The target is an acyl carrier protein from an unclassified Streptomyces: MWDERFEYVLRGSLPYPDVDVEFRTDTDLRDLGLDSLGVVDLLAELEKIYRVNCMDLVLDAENLTRVGDLWQVVRRSREKQRDAAA

The starting binder is an antibody Fv: VH: QVQLQQSGPELVRPGASVKISCKASGYTSTEIDFNWVKQRPGQGLEWIGWIFLDDGLSKYNEKFKGKATLTVDKSSSTAFMQLSSLTSEDSAVYFCATSFVQILNYWGQGTTVTVSS VL: DIVMTQAAFSNPVTLGTSASISCRSSKSLLYTSGKNELYWYLQRPGQSPQLLIYRASNRFSGVPDRFSGSGSGTDFALRISRVEAEDVGVYYCGQSLEDPYTFGTGTKLELK

Predicted starting complex, target first:
């Protein structure tokens, strides 16, 4: 499951943030009001916060439609960065 | 609530090393970024680097690579900074601060390091 | 590195009046979604810095509403209405847009 940083960034990136929206792994990003540019902006914010580069994983991004998919991109980018530092 | 407690003042000789600590309390998770900031007497603030408590991932200001080494102990929610090859330029107050999404929200009380010949 | 510029002193102020402190960055601090990565800190004599304002205009928890932040891009200001004696100290702006994080040199608020 994602951490508090992910949830904070996601809530702050919604175009019309409503209170008390519960995010689930199957929540559709477009149902949250994010268009293609909104998703790109969200990824850039996540890259900054998590200090990762998500671009290699985003190139397979036709699967980037759910909140859970976005979290997986972040998590795999962190793992890739740790492996490269070894 | 959230508190950061730093170790006490250090008086050290040139060429020595010193290790100072910063213990976080009042948190319910290990999602803590520790940042270290240097302040020389009568001067401003200089960011040294950050380290994530959960996995030890860190990054340094290039000016402090080779000078500072950051580590964490997850079980005690404590961050450490070791300063090596000390010179008079290293005499300063060193603050730890936590961040949440890169907002430096809570600061420790500072640790004075004095390098004297 | 992003350079943060502040004047060393504010104009001296009388208790109960307003003060304004300026900060300029060498590069725009706007990030995606229009957020400015600009922060204001107060360091009272003998104390550690404390966060006042995050992301240019948001008051941190417990900060009185007489503190307000404004500006965007490269030019920012901190306003203190109804200055109190406990507001004396050095005010730093800082940025977290890019590593290394950098701070202004500080502006000392003085009372007449």
């Amino acid at each position: 499951m994602w951490d508090e940083r992910f949830e904070y960034v996601l809530r702050g990136s919604l175009p019309y943030p409503d209170v008390d929206v519960e995010f689930r792994t199957d929540t559709d990003l477009r149902d949250l009001g994010l268009d293609s540019l909104g998703v790109v902006d969200l990824l850039a914010e996540l890259e900054k916060i998590y200090r990762v580069n998500c671009m290699d994983l985003v190139l397979d991004a036709e699967n980037l439609t759910r909140v859970g998919d976005l979290w997986q991109v972040v998590r795999r980018s962190r793992e890739k960065q740790r492996d490269a530092a070894a | 609530q959230v508190q950061l407690q730093q170790s006490g003042p250090e008086l050290v000789r040139p060429g020595a090393s010193v290790k100072i600590s910063c213990k976080a309390s009042g948190y319910t998770s290990t999602e803590i970024d520790f940042n270290w900031v240097k302040q020389r007497p009568g001067q401003g603030l200089e960011w040294i680097g950050w380290i994530f408590l959960d996995d030890g991932l860190s990054k340094y200001n290039e000016k402090f690579k080779g000078k500072a080494t950051l580590t964490v102990d997850k079980s005690s929610s404590t961050a450490f900074m070791q300063l090596s090859s000390l010179t008079s330029e290293d005499s300063a107050v060193y603050f730890c601060a936590t961040s949440f999404v890169q907002i430096l929200n809570y600061w420790g009380q500072g640790t004075t390091v004095t390098v004297s010949s | 590195d992003i350079v943060m510029t502040q004047a060393a002193f504010s104009n001296p102020v009388t208790l109960g009046t307003s003060a304004s402190i300026s900060c300029r960055s060498s590069k725009s601090l706007l990030y995606t979604s229009g957020k400015n990565e600009l922060y204001w800190y107060l360091q009272r004599p003998g104390q550690s810095p404390q966060l006042l304002i995050y992301r240019a205009s948001n008051r941190f928890s417990g900060v009185p509403d007489r503190f307000s932040g404004s500006g965007s891009g490269t030019d920012f200001a901190l306003r203190i209405s109804r200055v109190e004696a406990e507001d004396v100290g050095v005010y730093y702006c800082g940025q977290s847009l890019e590593d290394p994080y950098t701070f202004g040199t500080g502006t000392k608020l003085e009372l007449k």

The site is mostly helical and highly charged. It spans target Asp3 to Val9, Asp41 to Arg51, and Arg78 to Arg82, with Tyr8 and Ile49 offering nonpolar surface. Binder residues are marked VH or VL, and unmarked residues belong to the target. Numbering is sequential along each chain.

Every structure and every verdict on binding here comes from computation, not experiment. Each round alters the parent, the best design so far.

## Round 1

What does VH p.Val101Phe do?

It is predicted to be strongly deleterious. The parent's valine, in CDR-H3, rests against Arg5, Tyr8 and Ile49, whereas the variant cannot be placed reliably on the target. The ring may be too large for this space.

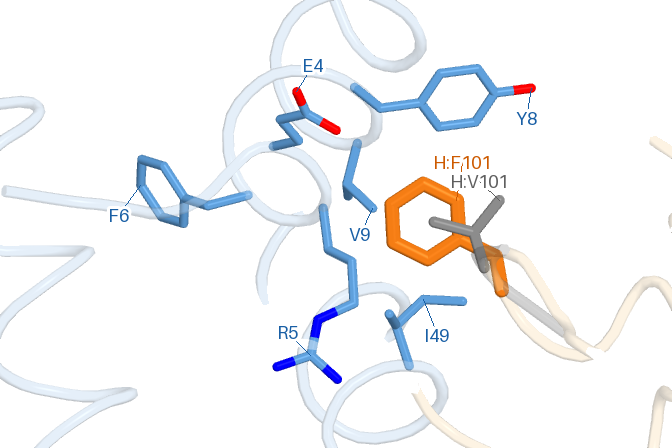
VH p.Val101Phe is overlaid on the parent's pose, with the old side chain gray, the new one orange, and target residues including Arg5, Tyr8 and Ile49 blue. These views use one predicted model apiece and draw its polar contacts as dashes; some don't hold up in repeat predictions, and the text doesn't count them.

## Round 2

How does VL p.Glu37Ser fare?

Predicted affinity decreases sharply. This CDR-L1 glutamate sits near the like-charged Glu45 but also lies against Lys48. Serine leaves the binding arrangement uncertain, suggesting that reaching the lysine matters more than relieving repulsion.

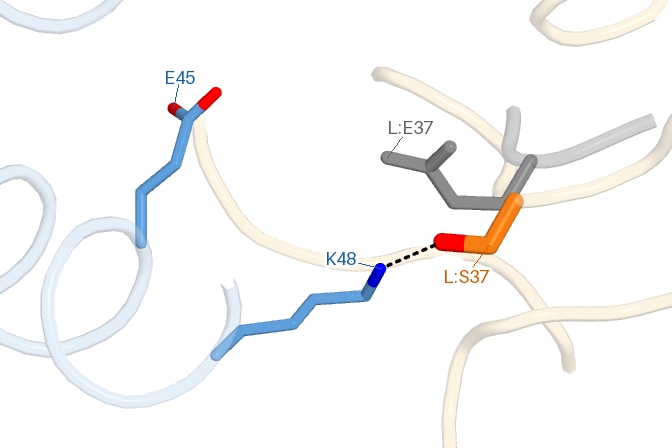
VL p.Glu37Ser is shown with Glu45 and Lys48.

## Round 3

What comes of VH p.Trp50Met + VH p.Phe100Leu + VL p.Tyr31Glu?

The set is predicted to be neutral, and the parent stays. VH Met50 still meets Arg51, while VH Leu100 keeps Tyr8 but loses Glu4 and Arg5. VL Glu31 trades the tyrosine's packing and its hydrogen bond to the Ala44 backbone for a salt bridge with Lys48, close to acidic Glu45. Elsewhere, new packing appears and two hydrogen bonds to the Lys48 backbone vanish, so gains and losses may cancel.

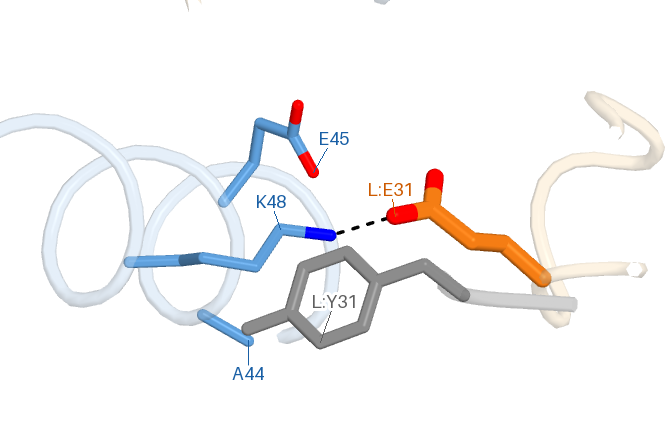
VL p.Tyr31Glu is shown with Ala44, Glu45 and Lys48.

## Round 4

Does VH p.Val101Met help or hurt?

It is expected to hurt badly. No dependable arrangement replaces the valine's fit against Arg5, Tyr8 and Ile49. Flexible methionine fares as poorly as phenylalanine, which suggests room for only a short side chain.

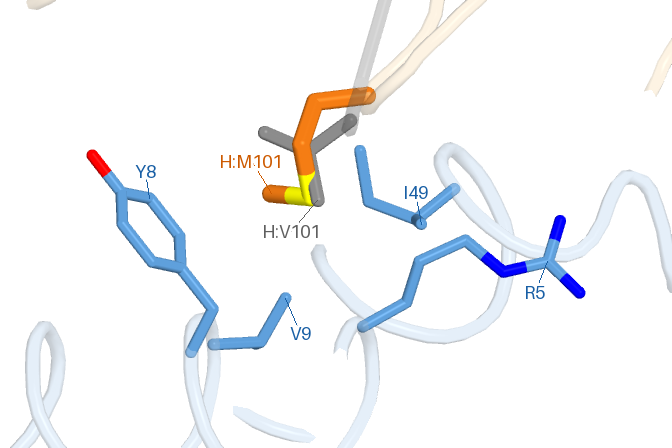
VH p.Val101Met is shown with Arg5, Tyr8, Val9 and Ile49.

## Round 5

What follows from VH p.Asp33Asn + VH p.Asp55Glu + VL p.Arg55Asn?

The modelled interface deteriorates greatly. In the parent, VH Asp33 grazes Arg5, VH Asp55 forms salt bridges with Arg78 and Arg82, and VL Arg55 hydrogen-bonds to Tyr8. The variant's contacts are too uncertain to read, and no single substitution can be blamed.

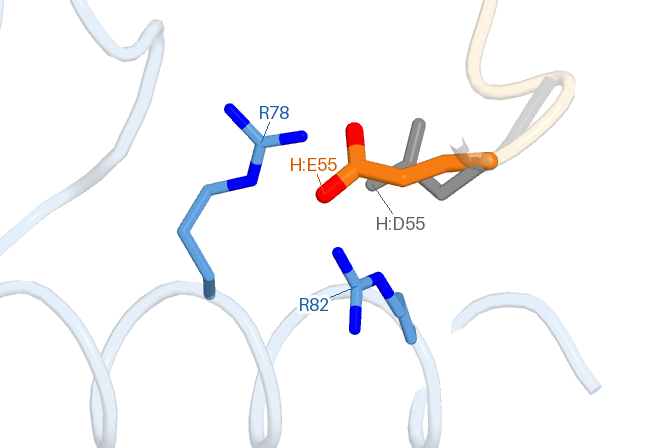
VH p.Asp55Glu is overlaid on the parent's pose beside Arg78 and Arg82.

## Round 6

What is the effect of VL p.Glu37Gln?

Predicted affinity decreases steeply, and the complex is poorly defined. Glutamine is about the size of the glutamate that lies against Lys48, but uncharged. Together with the serine result, this points to the negative charge as the useful feature.

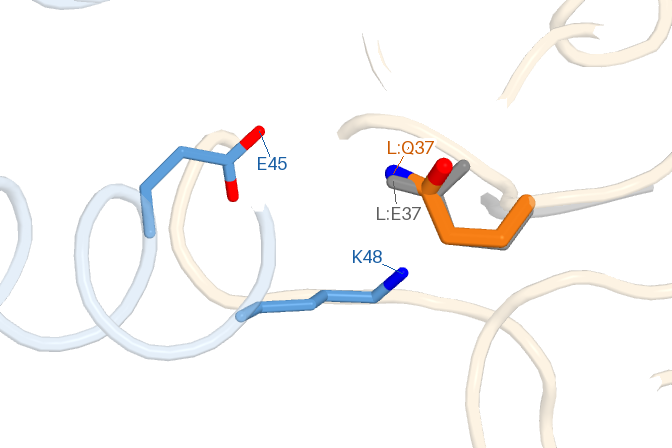
VL p.Glu37Gln is shown with Glu45 and Lys48.

## Round 7

How does VH p.Asp55Gln + VH p.Phe100Tyr + VH p.Val101Phe turn out?

The combination is predicted to be severely deleterious. It removes the charge facing Arg78 and Arg82 and enlarges two CDR-H3 residues beside Arg5 and Tyr8, yielding no trustworthy placement. VH Phe101, damaging alone, could be enough to explain this.

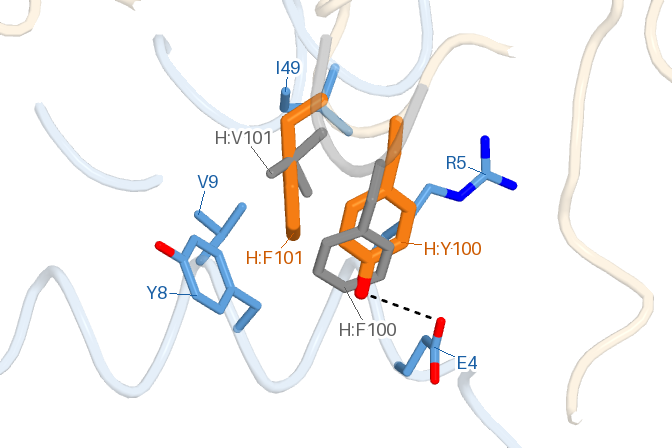
VH p.Phe100Tyr + VH p.Val101Phe is shown with Glu4, Arg5, Tyr8, Val9 and Ile49.

## Round 8

What does VH p.Phe100Tyr do alone?

It is expected to hurt greatly. The parent's phenylalanine lies across Glu4, Arg5 and Tyr8, but with tyrosine the binder's position becomes doubtful. The added hydroxyl may crowd this patch or be buried without a partner.

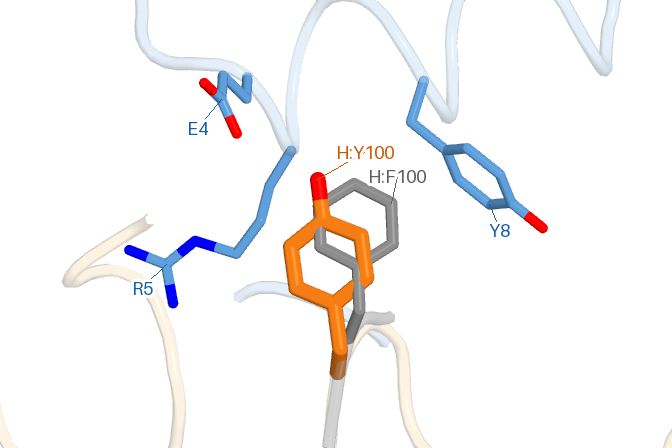
VH p.Phe100Tyr is shown with Glu4, Arg5 and Tyr8.

## Round 9

How does VH p.Asp55Thr fare?

Predicted affinity increases greatly, and the variant becomes the parent. This CDR-H2 position gives up its salt bridges, with threonine only brushing Arg78 and Arg82. Meanwhile VH Ser29 gains a hydrogen bond to Glu4, VH Glu31 meets Arg5, and VH Phe52 meets Tyr50, although VL Tyr31 loses its packing against Ala44. Exposed salt bridges often contribute little, and releasing these may let the neighbouring loops settle better.

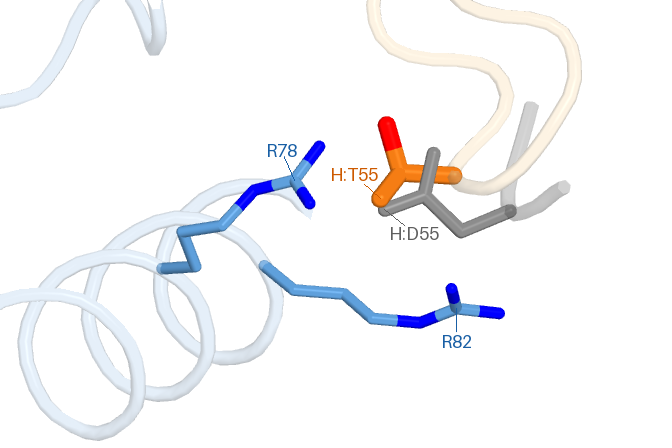
VH p.Asp55Thr is shown with Arg78 and Arg82.

## Round 10

What comes of VH p.Glu31Asp + VL p.Tyr31Phe + VL p.Thr32Ser?

The modelled interface improves, and all three carry forward. The shorter VH Asp31, in CDR-H1, adds a salt bridge with Arg5 and a hydrogen bond to the Glu4 backbone, despite the nearby charges of Asp3 and Glu4. VL Phe31 replaces a hydrogen bond to Ala44 with packing. VL Ser32 loses the threonine's hydrogen bond to Glu45, but VL Ser33 gains one. The credit cannot be divided among the three.

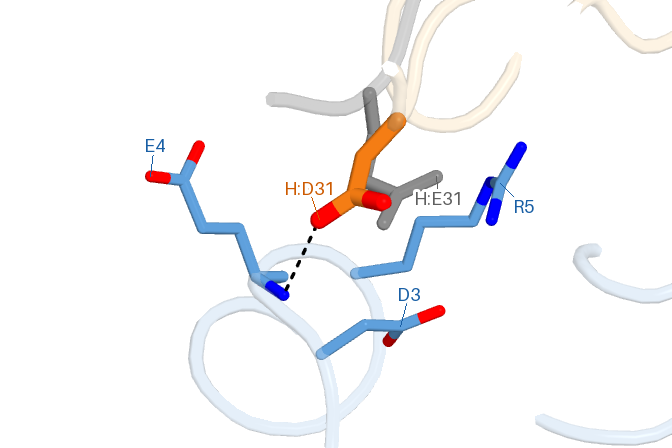
VH p.Glu31Asp is shown with Asp3, Glu4 and Arg5.

## Round 11

Does VH p.Asp33Glu help or hurt?

It is expected to hurt. The longer acid switches its salt bridge from Arg5 to Arg51. VH Asp31 also pairs with Arg78 while losing its hydrogen bond to Glu4. Aspartate's shorter reach seems to hold CDR-H1 in a better position.

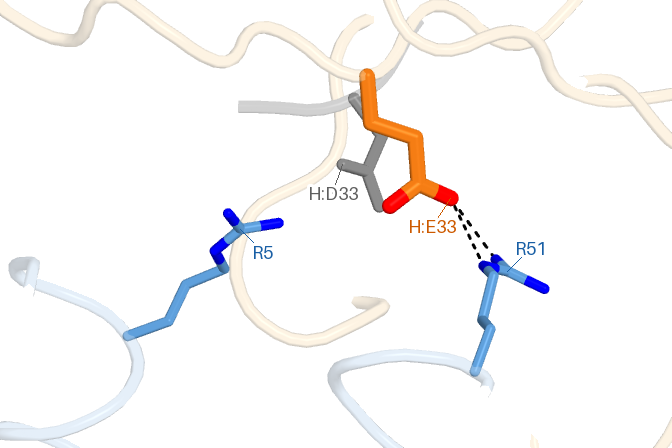
VH p.Asp33Glu is shown with Arg5 and Arg51.

## Round 12

What follows from VH p.Ser29Asn + VH p.Phe100Trp + VL p.Ser32Ile?

Predicted affinity decreases. Each position keeps its partners: VH Asn29 hydrogen-bonds to Glu4, VH Trp100 covers Glu4, Arg5 and Tyr8, and VL Ile32 skims Asp41 and Ala44. With only minor shifts at VH Asp31, the contacts do not explain the decline.

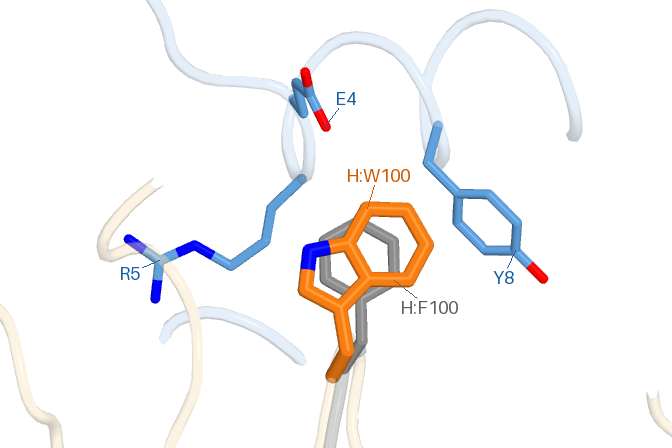
VH p.Phe100Trp is shown with Glu4, Arg5 and Tyr8.

## Round 13

What is the effect of VH p.Ile32Leu + VH p.Gln102Lys + VL p.Lys35Arg?

The modelled interface deteriorates sharply. VH Gln102, in CDR-H3, hydrogen-bonds to both the backbone and side chain of Lys48. Lysine loses both bonds and brings positive charge near Arg51. This is the likeliest cause, though it is not isolated: VH position 32 has little target contact either way, and VL Arg35 preserves the salt bridge with Glu45.

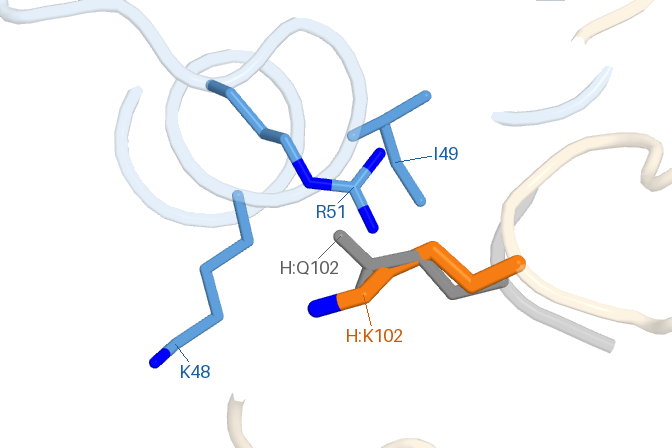
VH p.Gln102Lys is shown with Lys48, Ile49 and Arg51.

## Round 14

How does VH p.Asp31Thr + VH p.Trp50Val + VH p.Asn105Gln turn out?

The trio is predicted to be beneficial and becomes the parent. VH Thr31 retains only packing against Arg5, giving up polar bonds but removing a negative charge beside Asp3 and Glu4. VH Val50 still touches Arg51, and its smaller size may be what lets VH Lys59 and VL Tyr101 pack there too. VH Leu57 gains contact with Arg82, while VH position 105 has no lasting contact before or after. The individual contributions remain unknown.

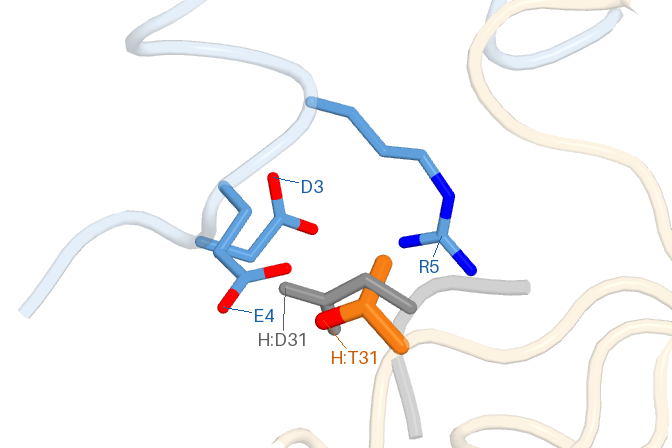
VH p.Asp31Thr is shown with Asp3, Glu4 and Arg5.

## Round 15

What happens with VH p.Thr31Glu + VH p.Val50Trp + VH p.Thr55Asp?

Restoring these starting residues decreases predicted affinity. VH Asp55 regains its salt bridges with Arg78 and Arg82, but VH Glu31 returns negative charge to the vicinity of Asp3 and Glu4. VH Trp50 keeps contact with Arg51 while VH Lys59 loses it, and VH Asp33 loses its salt bridge with Arg5. The recovered bridges apparently do not cover these costs.

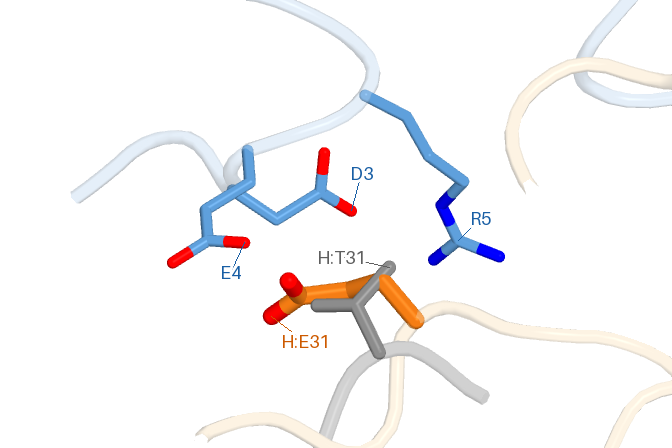
VH p.Thr31Glu is shown with Asp3, Glu4 and Arg5.

## Round 16

What does VH p.Asp54Arg + VL p.Phe31Ile + VL p.Tyr101Met do?

It is predicted to be strongly deleterious, leaving no reliable complex. The parent's VH Asp54 pairs with Arg5 and Arg78, which would probably repel an arginine. The variant also removes the VL Phe31 ring from Ala44, Glu45 and Lys48, and the VL Tyr101 hydroxyl from beside Arg51. Any of these could contribute.

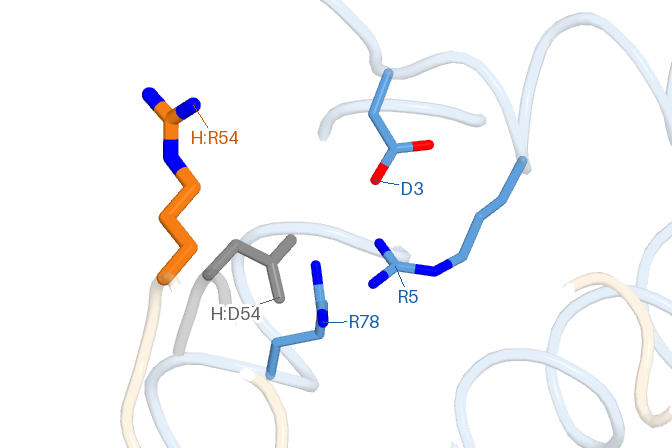
VH p.Asp54Arg is overlaid on the parent's pose beside Asp3, Arg5 and Arg78.

## Round 17

How does VH p.Phe100Val fare?

The modelled interface deteriorates, so the parent stays. Valine keeps Glu4 and Arg5 but no longer reaches Tyr8. Despite small gains elsewhere, some packing on Arg5, Arg51 and Arg82 also disappears. Phenylalanine seems to span this patch better.

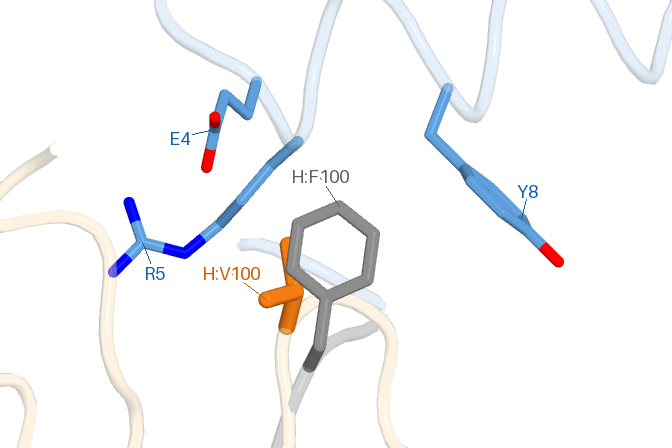
VH p.Phe100Val is shown with Glu4, Arg5 and Tyr8.

## The resulting design

Which design comes out best?

The round 14 design does, with predicted affinity far above the start. It carries VH p.Glu31Thr + VH p.Trp50Val + VH p.Asp55Thr + VH p.Asn105Gln + VL p.Tyr31Phe + VL p.Thr32Ser.

Its sequence is: VH: QVQLQQSGPELVRPGASVKISCKASGYTSTTIDFNWVKQRPGQGLEWIGVIFLDTGLSKYNEKFKGKATLTVDKSSSTAFMQLSSLTSEDSAVYFCATSFVQILQYWGQGTTVTVSS VL: DIVMTQAAFSNPVTLGTSASISCRSSKSLLFSSGKNELYWYLQRPGQSPQLLIYRASNRFSGVPDRFSGSGSGTDFALRISRVEAEDVGVYYCGQSLEDPYTFGTGTKLELK

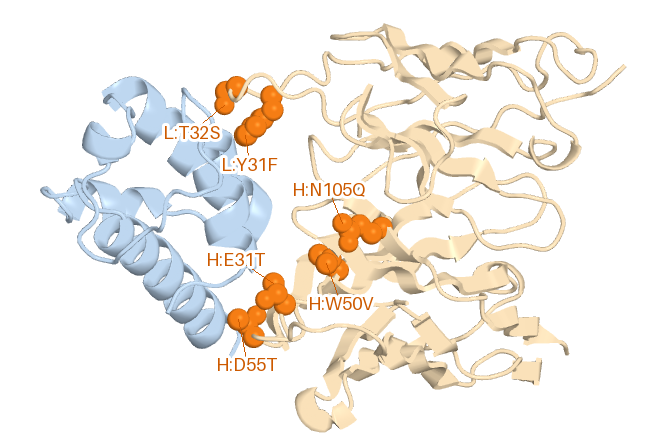
The whole complex shows the target in pale blue and the binder in pale orange, with side chains that differ from the start as orange spheres.

What does this target want from a binder?

The predictions favor a closely fitted CDR-H3: VH Phe100 across Glu4, Arg5 and Tyr8, compact VH Val101 against Tyr8 and Ile49, and neutral VH Gln102 hydrogen-bonding to Lys48. They disfavor tyrosine or valine at VH 100 and larger residues at VH 101.

Around this core, they favor selected charge pairs: VH Asp33 with Arg5, VL Glu37 with Lys48 and, less certainly, VH Asp54 with Arg5 and Arg78. Lengthening the first acid or neutralizing the second is expected to hurt. Yet more salt bridges are not always better, since the only gain traced to a single substitution comes from threonine replacing aspartate at VH 55.

On the weaker evidence of combined substitutions, the predictions also favor a small, uncharged VH 31 beside Asp3 and Glu4, a compact VH 50 beside Arg51, and an aromatic VL 31 over Ala44, Glu45 and Lys48.